# Recognizing a mixed charged and nonpolar surface on an mRNA interferase

On this mRNA interferase from Burkholderiales, nonpolar side chains lie among acidic and basic ones. An antibody must cover the former without stripping water from charges it cannot pair. Here a script edited an antibody Fv, building each variant on the best design so far, called the template. All structures and binding effects were computed rather than measured, and may be mistaken.

Target: MSANVLRCEVYWVDLDPVRGSEIAKTRPCVVVSETEVNRVRRTVVIVPLTSTDSPAAWPLLIALPDFTPRTKARIEQIRVVDKTRLQKRIAVMDGKSMQSIETALGLVLHVGIP

Starting design: VH: QVQLQESGPGLVKPSETLSLTCTVSGGSIKKSSTNWGWIRQPPGKGLEWIGSIANNGSTDYNPSLKSRVTISVDTSKNQFSLKMNSMTAADTAVYYCARQRIFLDLGPIPSAILVFDYWGQGTLVTVSS VL: QSALTQPPSVSGAPGQRVAISCTGSSAYIGARGPVHWYQQLPRTAPKLLIYGANKRPSGVPDRFSGSQSGTSASLVITGLQPEDEADYFCQSSGSKTNYEVFGTGTKVTVL

A model of the two together, with the target as the first chain:
Amino acid sequence: MSANVLRCEVYWVDLDPVRGSEIAKTRPCVVVSETEVNRVRRTVVIVPLTSTDSPAAWPLLIALPDFTPRTKARIEQIRVVDKTRLQKRIAVMDGKSMQSIETALGLVLHVGIP
Amino acid sequence: QVQLQESGPGLVKPSETLSLTCTVSGGSIKKSSTNWGWIRQPPGKGLEWIGSIANNGSTDYNPSLKSRVTISVDTSKNQFSLKMNSMTAADTAVYYCARQRIFLDLGPIPSAILVFDYWGQGTLVTVSS
Amino acid sequence: QSALTQPPSVSGAPGQRVAISCTGSSAYIGARGPVHWYQQLPRTAPKLLIYGANKRPSGVPDRFSGSQSGTSASLVITGLQPEDEADYFCQSSGSKTNYEVFGTGTKVTVL
């Protein structure tokens, strides 16, 4: 395992334990925190991925069809996790997909909105 | 259609370094659904994964080879490369490059499928004095 | 020691059914690491035959099928044809490691 976790990387992440409607289990998640922040902290910020037949629904459910047509990012399930929750790195998200996720995060978190 | 082509020397002296390059055509090395791998096969024997690389340069290596293997990627040339140090007669093999395709099946029990769906034709590397 | 074990050879007459097993530990065969299968015809590169335990890529005849249960997977060829004479390899990813592993390989002979 690399000592540093890079932005845009997709990892298996153990999300348990959770409460209520928090997305659970070990599942792929994309790292959305800046690489330099990841380098200096013990935690990273991730957005979990899921598969669903439900259509994409901006800004909360973002399609990632490069993986499969059912693959979506669950924007509102953004969370911090300790690096020890990260397991195998699976993939690196492309820039277009990351831009879509970032724009949705900005809207959901009310960042960069005049 | 994605095509892969290995290039490099077919003969390497013992203790020297093997250097191979894989050129990818018909598709971009930057795609998020793929990693890029090297696999070898000694004559008459089975397949051995050497390692894989993602488009950001992140690598995974076979633990038995890790100490002497380096895989690198040059996205501007749509190429990835293998260097293997300290070659011996046991390293004589056909060396393949391959695309590692990634599918995410995130149903009730999430799984990831990492498969080598396109292969180069392979290049024989003989280690001999 | 190989993490994925296959029989060294199997044989059958044209039209018959053959099955190839692939067995390993739960570190390599399970829900997070489904088994994939490759066909290698003589003097050629391997070709993806079955992925995700049981899915066929486009162009692979439906006489090839795969299944997986527990720590064991199987490739089945029905209606065996002379062109099916080849080496067959299973492959999986480690569930806890960044390690790709190929099975020991099985030669299919058509009698």

Binder residues are marked heavy or light and numbered sequentially along each chain.

## 1. Heavy Asp60→His + heavy Asp105→Glu + heavy Gly107→Thr + light Arg32→Thr

Heavy Asp60 formed a salt bridge with target Arg89, while heavy Asp105 and Gly107 grazed target Ser51. Light Arg32 lay against target Trp12 and hydrogen-bonded to target Gln87.

The combination was predicted to be very harmful. No reliable complex emerged, so losing the salt bridge is only one possible cause.

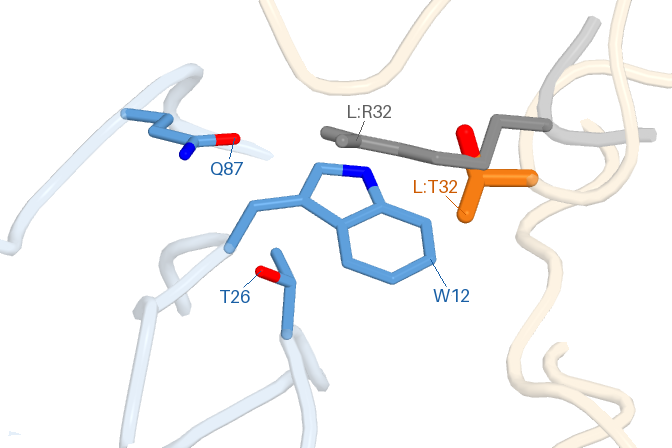
Light Arg32→Thr (old side chain gray, new orange) is shown with target Trp12, Thr26 and Gln87 (blue). Each close-up shows one of several predicted models, with close polar atoms joined by dashes; a bond that most other predictions lack is treated as absent in the text.

## 2. Heavy Ala54→Leu + heavy Ser111→Ile

Heavy Ala54 touched target Val92, and heavy Ser111 brushed target Trp12.

Predicted to be helpful, this variant became the template. Heavy Leu54 reached target Arg89, Ala91 and Val92, whereas heavy Ile111 remained peripheral. Fuller coverage of that target strand probably outweighed packing lost elsewhere, although neither edit was tested alone.

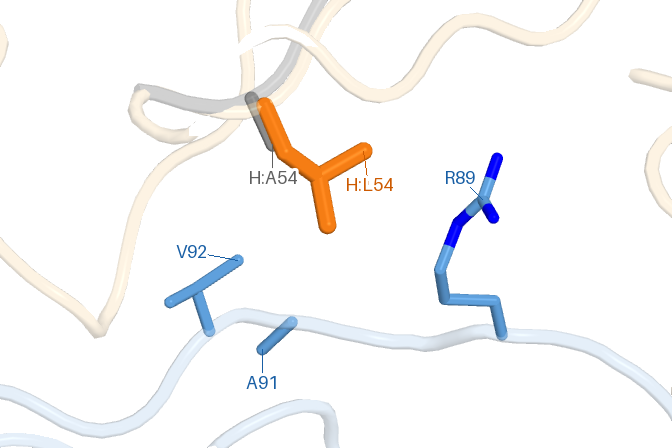
Heavy Ala54→Leu is shown with target Arg89, Ala91 and Val92.

## 3. Heavy Lys31→His + heavy Leu114→Asp

Heavy Lys31 skimmed target Asp66, and heavy Leu114 rested on target Ile90.

These edits were predicted to be severely harmful. Heavy His31 stayed marginal, while heavy Asp114 exchanged its packing for a salt bridge with target Lys88. That pairing may not have repaid the cost of dehydrating a carboxylate.

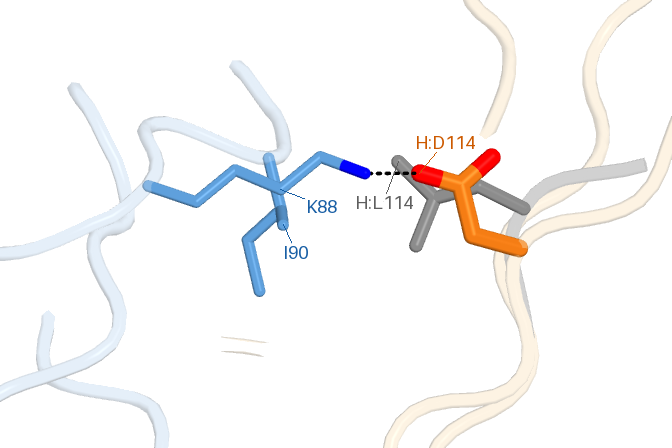
Heavy Leu114→Asp is shown with target Lys88 and Ile90.

## 4. Heavy Thr34→Leu + heavy Ala112→Val

Heavy Thr34 had no consistent target contact, and heavy Ala112, in CDR-H3, touched target Trp12.

The pair was predicted to be helpful and was carried forward. Heavy Val112 spanned target Trp12 and Ile90, while heavy Leu34 remained unengaged. The heavy Gly107 backbone gained a hydrogen bond to target Arg27, and heavy Leu114 shifted to target Lys88. Better filling of the nonpolar patch plausibly contributed.

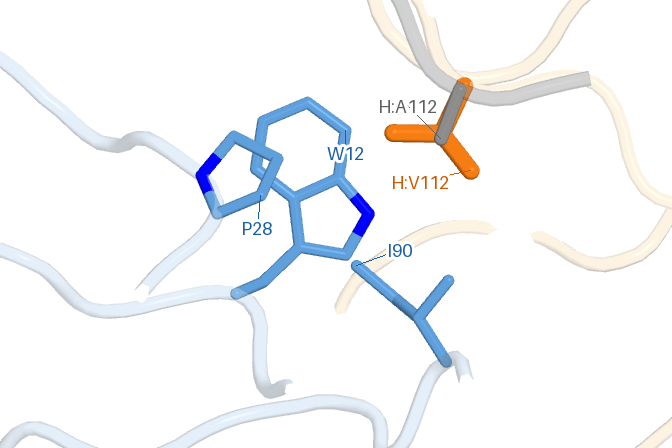
Heavy Ala112→Val is shown with target Trp12, Pro28 and Ile90.

## 5. Heavy Ser32→Trp + heavy Asp105→Leu

Heavy Ser32 hydrogen-bonded to target Asp66 and nestled against target Phe67, Met93 and Asp94. Heavy Asp105 now paired with target Arg70.

The prediction was that this variant would be harmful. Heavy Trp32 reached further, to target Leu64 and Val92, but heavy Leu105 surrendered the salt bridge, and hydrogen bonds to target Glu9 and Arg27 disappeared. The bulky indole may have displaced neighboring loops.

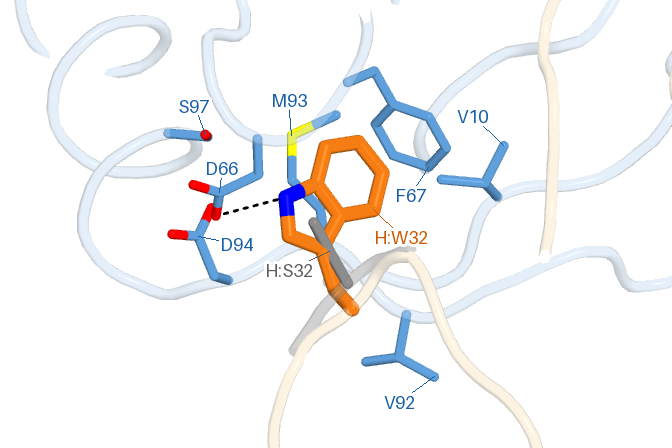
Heavy Ser32→Trp is shown with target Asp66, Phe67, Val92, Met93 and Asp94.

## 6. Heavy Leu114→Arg + light Lys96→Ser

Heavy Leu114 leaned on target Lys88, and light Lys96 grazed target Gln87 and Lys88.

Together the edits were predicted to be very harmful. Heavy Arg114 placed positive charge beside target Lys88, light Ser96 lost contact, and hydrogen bonds to target Ile90 and Lys25 vanished. Repulsion may have contributed, but the light-chain edit could also matter.

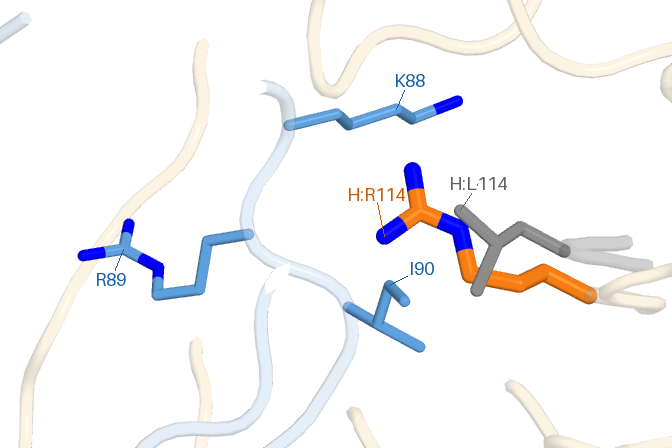
Heavy Leu114→Arg is shown with target Lys88, Arg89 and Ile90.

## 7. Heavy Lys30→Ser + heavy Ser32→Ala + heavy Ser33→Asn + heavy Thr59→Ala

Heavy Lys30 made no lasting contact. Heavy Ser32 and Ser33 hydrogen-bonded to target Asp66, as the heavy Thr59 backbone did to target Arg89.

This set, predicted to be helpful, gave the next template. Heavy Ala32 and Ala59 kept their backbone bonds, and heavy Ser30 stayed clear. Heavy Asn33 bonded to the target Asp66 backbone and added packing against target Phe67, one possible source of the gain. The hydroxyl of heavy Ser32 appeared dispensable.

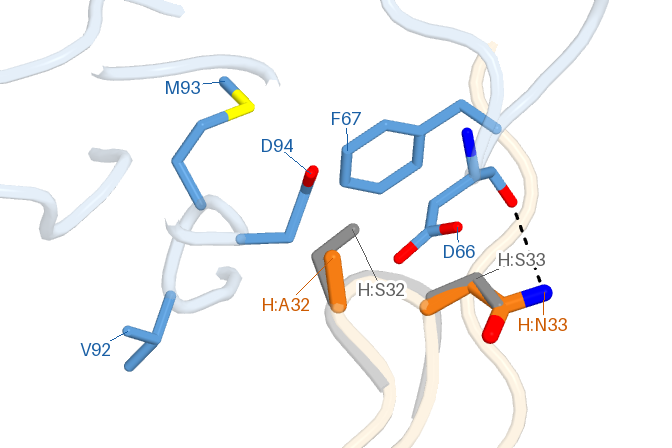
Heavy Ser32→Ala + heavy Ser33→Asn are shown with target Asp66, Phe67, Met93 and Asp94.

## 8. Heavy Ser58→Arg + heavy Leu114→Lys

Heavy Ser58 hydrogen-bonded to target Glu9 and touched target Arg89, while heavy Leu114 contacted target Lys88.

A harmful effect was predicted. Heavy Arg58 formed a salt bridge with target Glu9 but approached the positive target Arg89, and heavy Lys114 moved onto target Ile90. The cost may have arisen elsewhere, since heavy Asp105 released target Arg70 and light Arg32 left target Trp12 and Thr26.

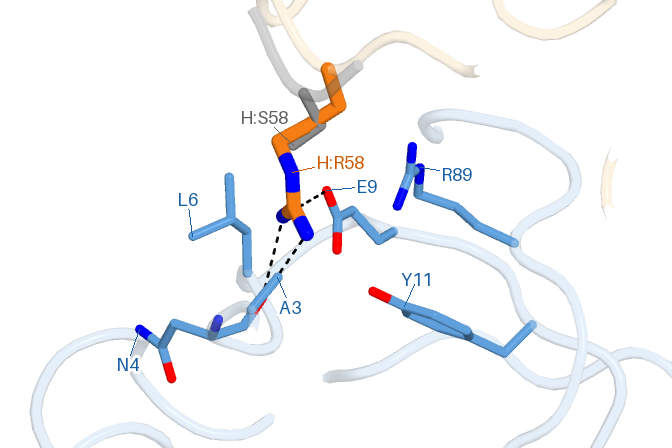
Heavy Ser58→Arg is shown with target Asn4, Leu6, Glu9 and Arg89.

## 9. Heavy Leu106→Ile + light Glu100→Ala

Heavy Leu106 sat among target Pro28, Leu49, Thr50 and Ser51. Light Glu100 formed a salt bridge with target Lys88.

The variant was predicted to be strongly harmful. Heavy Ile106 preserved much of the packing and the backbone bonds to target Ser51, whereas light Ala100 disengaged. The missing salt bridge is the likelier cause, though altered branching could have disturbed CDR-H3.

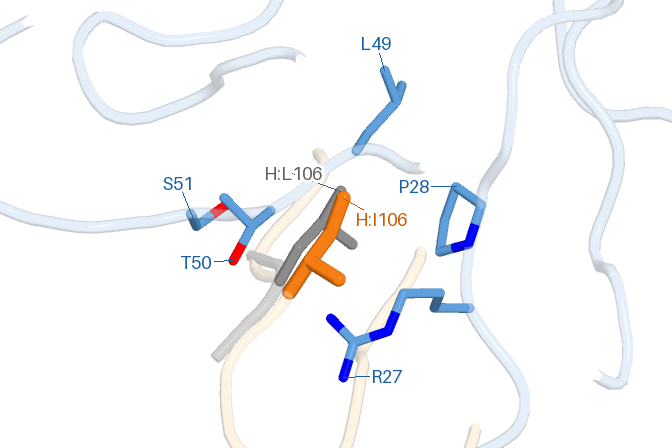
Heavy Leu106→Ile is shown with target Arg27, Pro28, Leu49, Thr50 and Ser51.

## 10. Heavy Ser58→Arg + heavy Pro108→Glu

Heavy Ser58 engaged target Glu9 and Arg89, and heavy Pro108 scarcely reached target Lys25 and Arg27.

These edits were predicted to be harmless but brought no gain, so the template stood. Heavy Arg58 again met both attraction and repulsion, and heavy Glu108 paired with target Lys25. New salt bridges perhaps balanced the lost bond between heavy Ala59 and target Arg89.

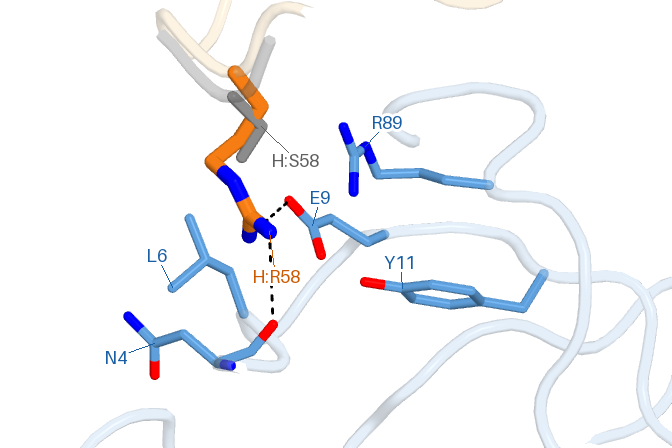
Heavy Ser58→Arg is shown with target Leu6, Glu9, Tyr11 and Arg89.

## 11. Heavy Ala32→Gly + heavy Asn33→Ser + heavy Asn56→Gly + heavy Ile102→Thr

Heavy Ala32 and Asn33 held target Asp66 and Phe67. Heavy Asn56 hydrogen-bonded to target Glu9, and heavy Ile102 covered target Ile90 and Ala91.

The predicted effect was severely harmful, and the antibody could not be placed reliably. Trimming all three heavy-chain loops may have removed too much contact while the glycines added flexibility.

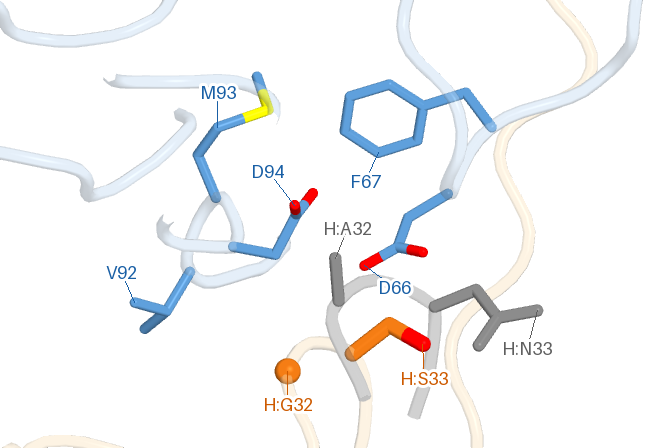
Heavy Ala32→Gly + heavy Asn33→Ser are shown with target Asp66, Phe67, Met93 and Asp94.

## 12. Heavy Asn35→Gln + heavy Leu114→Lys

Heavy Asn35 hydrogen-bonded to the target Ile90 backbone, and heavy Leu114 lay against target Lys88.

Predicted to be harmless but no better, this variant was not kept. Heavy Gln35 lost the bond, while heavy Lys114 packed against target Ile90 and bonded to its backbone. One polar partner seemingly stood in for another.

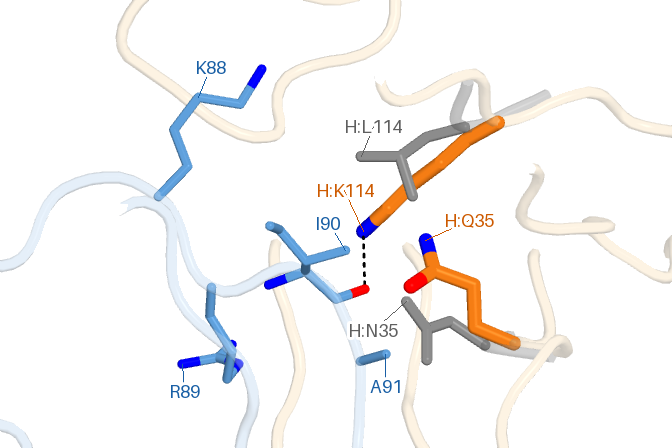
Heavy Asn35→Gln + heavy Leu114→Lys are shown with target Lys88, Arg89, Ile90 and Ala91.

## 13. Heavy Asn35→His + light Gly94→Thr

Heavy Asn35 bonded to the target Ile90 backbone, and light Gly94 brushed target Lys88.

This pair was predicted to be very harmful. Heavy His35 kept the bond, but heavy Ala32 lost its packing against target Asp66, Phe67 and Met93. Added bulk at either position may have unseated CDR-H1.

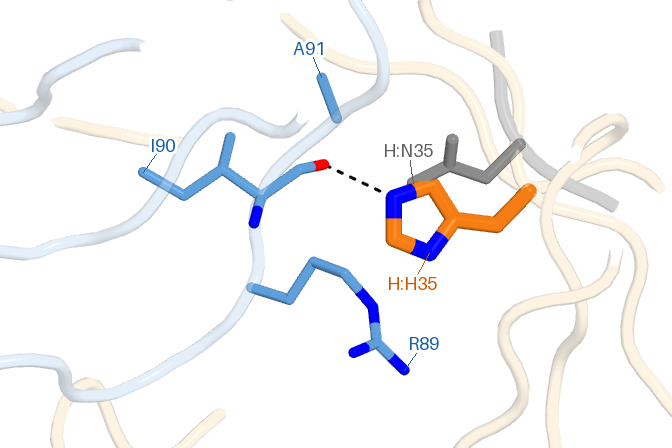
Heavy Asn35→His is shown with target Arg89, Ile90 and Ala91.

## 14. Heavy Asn33→Glu + heavy Ile111→Val

Heavy Asn33 engaged the target Asp66 backbone and target Phe67, while heavy Ile111 skimmed target Trp12.

The change was predicted to be harmful. Heavy Glu33 lost both interactions and brought its carboxylate near target Asp66. Because heavy Val111 remained peripheral, the new acid is the more plausible cause.

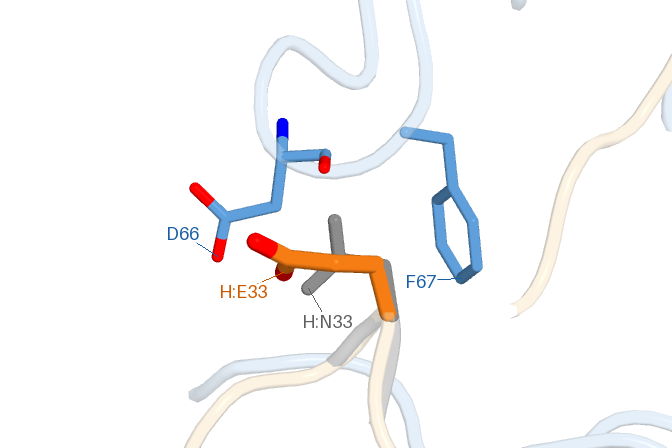
Heavy Asn33→Glu is shown with target Asp66 and Phe67.

## 15. Heavy Ile102→Val + heavy Gly107→Trp

Heavy Ile102 rested on target Ile90 and Ala91, and the heavy Gly107 backbone bonded to target Arg27.

The edits were predicted to be harmless, with no advantage over the template. Heavy Val102 switched to target Phe67 and heavy Trp107 lay on target Ser51. The new packing may have offset lost backbone bonds to target Arg27 and Ser51.

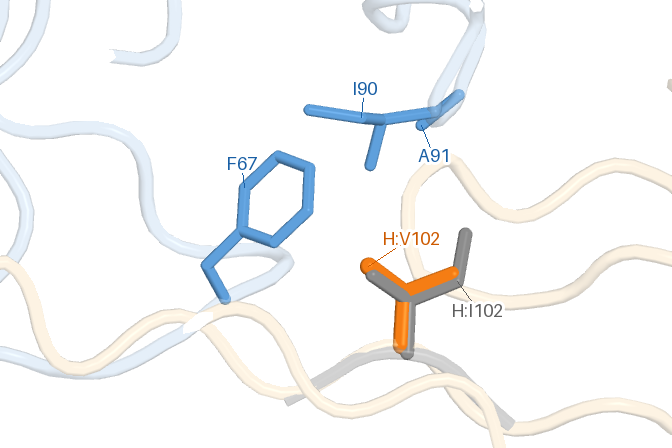
Heavy Ile102→Val is shown with target Phe67, Ile90 and Ala91.

## The final design and the site's preferences

Variant 7, which also carried the edits of variants 2 and 4, was the best design and was predicted to be far better than the start.

Final design: VH: QVQLQESGPGLVKPSETLSLTCTVSGGSISKANLNWGWIRQPPGKGLEWIGSILNNGSADYNPSLKSRVTISVDTSKNQFSLKMNSMTAADTAVYYCARQRIFLDLGPIPIVILVFDYWGQGTLVTVSS VL: QSALTQPPSVSGAPGQRVAISCTGSSAYIGARGPVHWYQQLPRTAPKLLIYGANKRPSGVPDRFSGSQSGTSASLVITGLQPEDEADYFCQSSGSKTNYEVFGTGTKVTVL

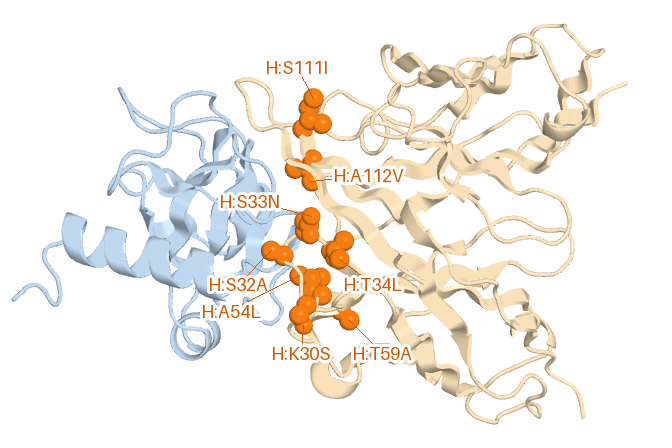
The final complex is shown with the target pale blue, the binder pale orange and side chains changed from the start as orange spheres.

Because edits came in groups, preferences at single positions remain inferences. The predictions favored moderately sized aliphatic side chains on the target's strands: heavy Leu54 over target Ala91 and Val92, heavy Val112 across target Trp12 and Ile90, and heavy Leu106 beside target Pro28 and Leu49. Near target Asp66 and Phe67, they favored a small residue at heavy position 32 and a neutral amide at heavy position 33.

Around this packing, the favored design kept acids opposite the target's bases: heavy Asp60 with target Arg89, heavy Asp105 with target Arg70, and light Glu100 with target Lys88. Neutral donors served target Glu9 (heavy Asn56 and Ser58) and the target Ile90 backbone (heavy Asn35).

The predictions argued against an acid beside target Asp66, tryptophan at heavy position 32, removing the partner of target Lys88, and trimming several loops together. At heavy position 114, leucine was the safest choice, lysine depended on context, and aspartate and arginine appeared only in strongly disfavored variants.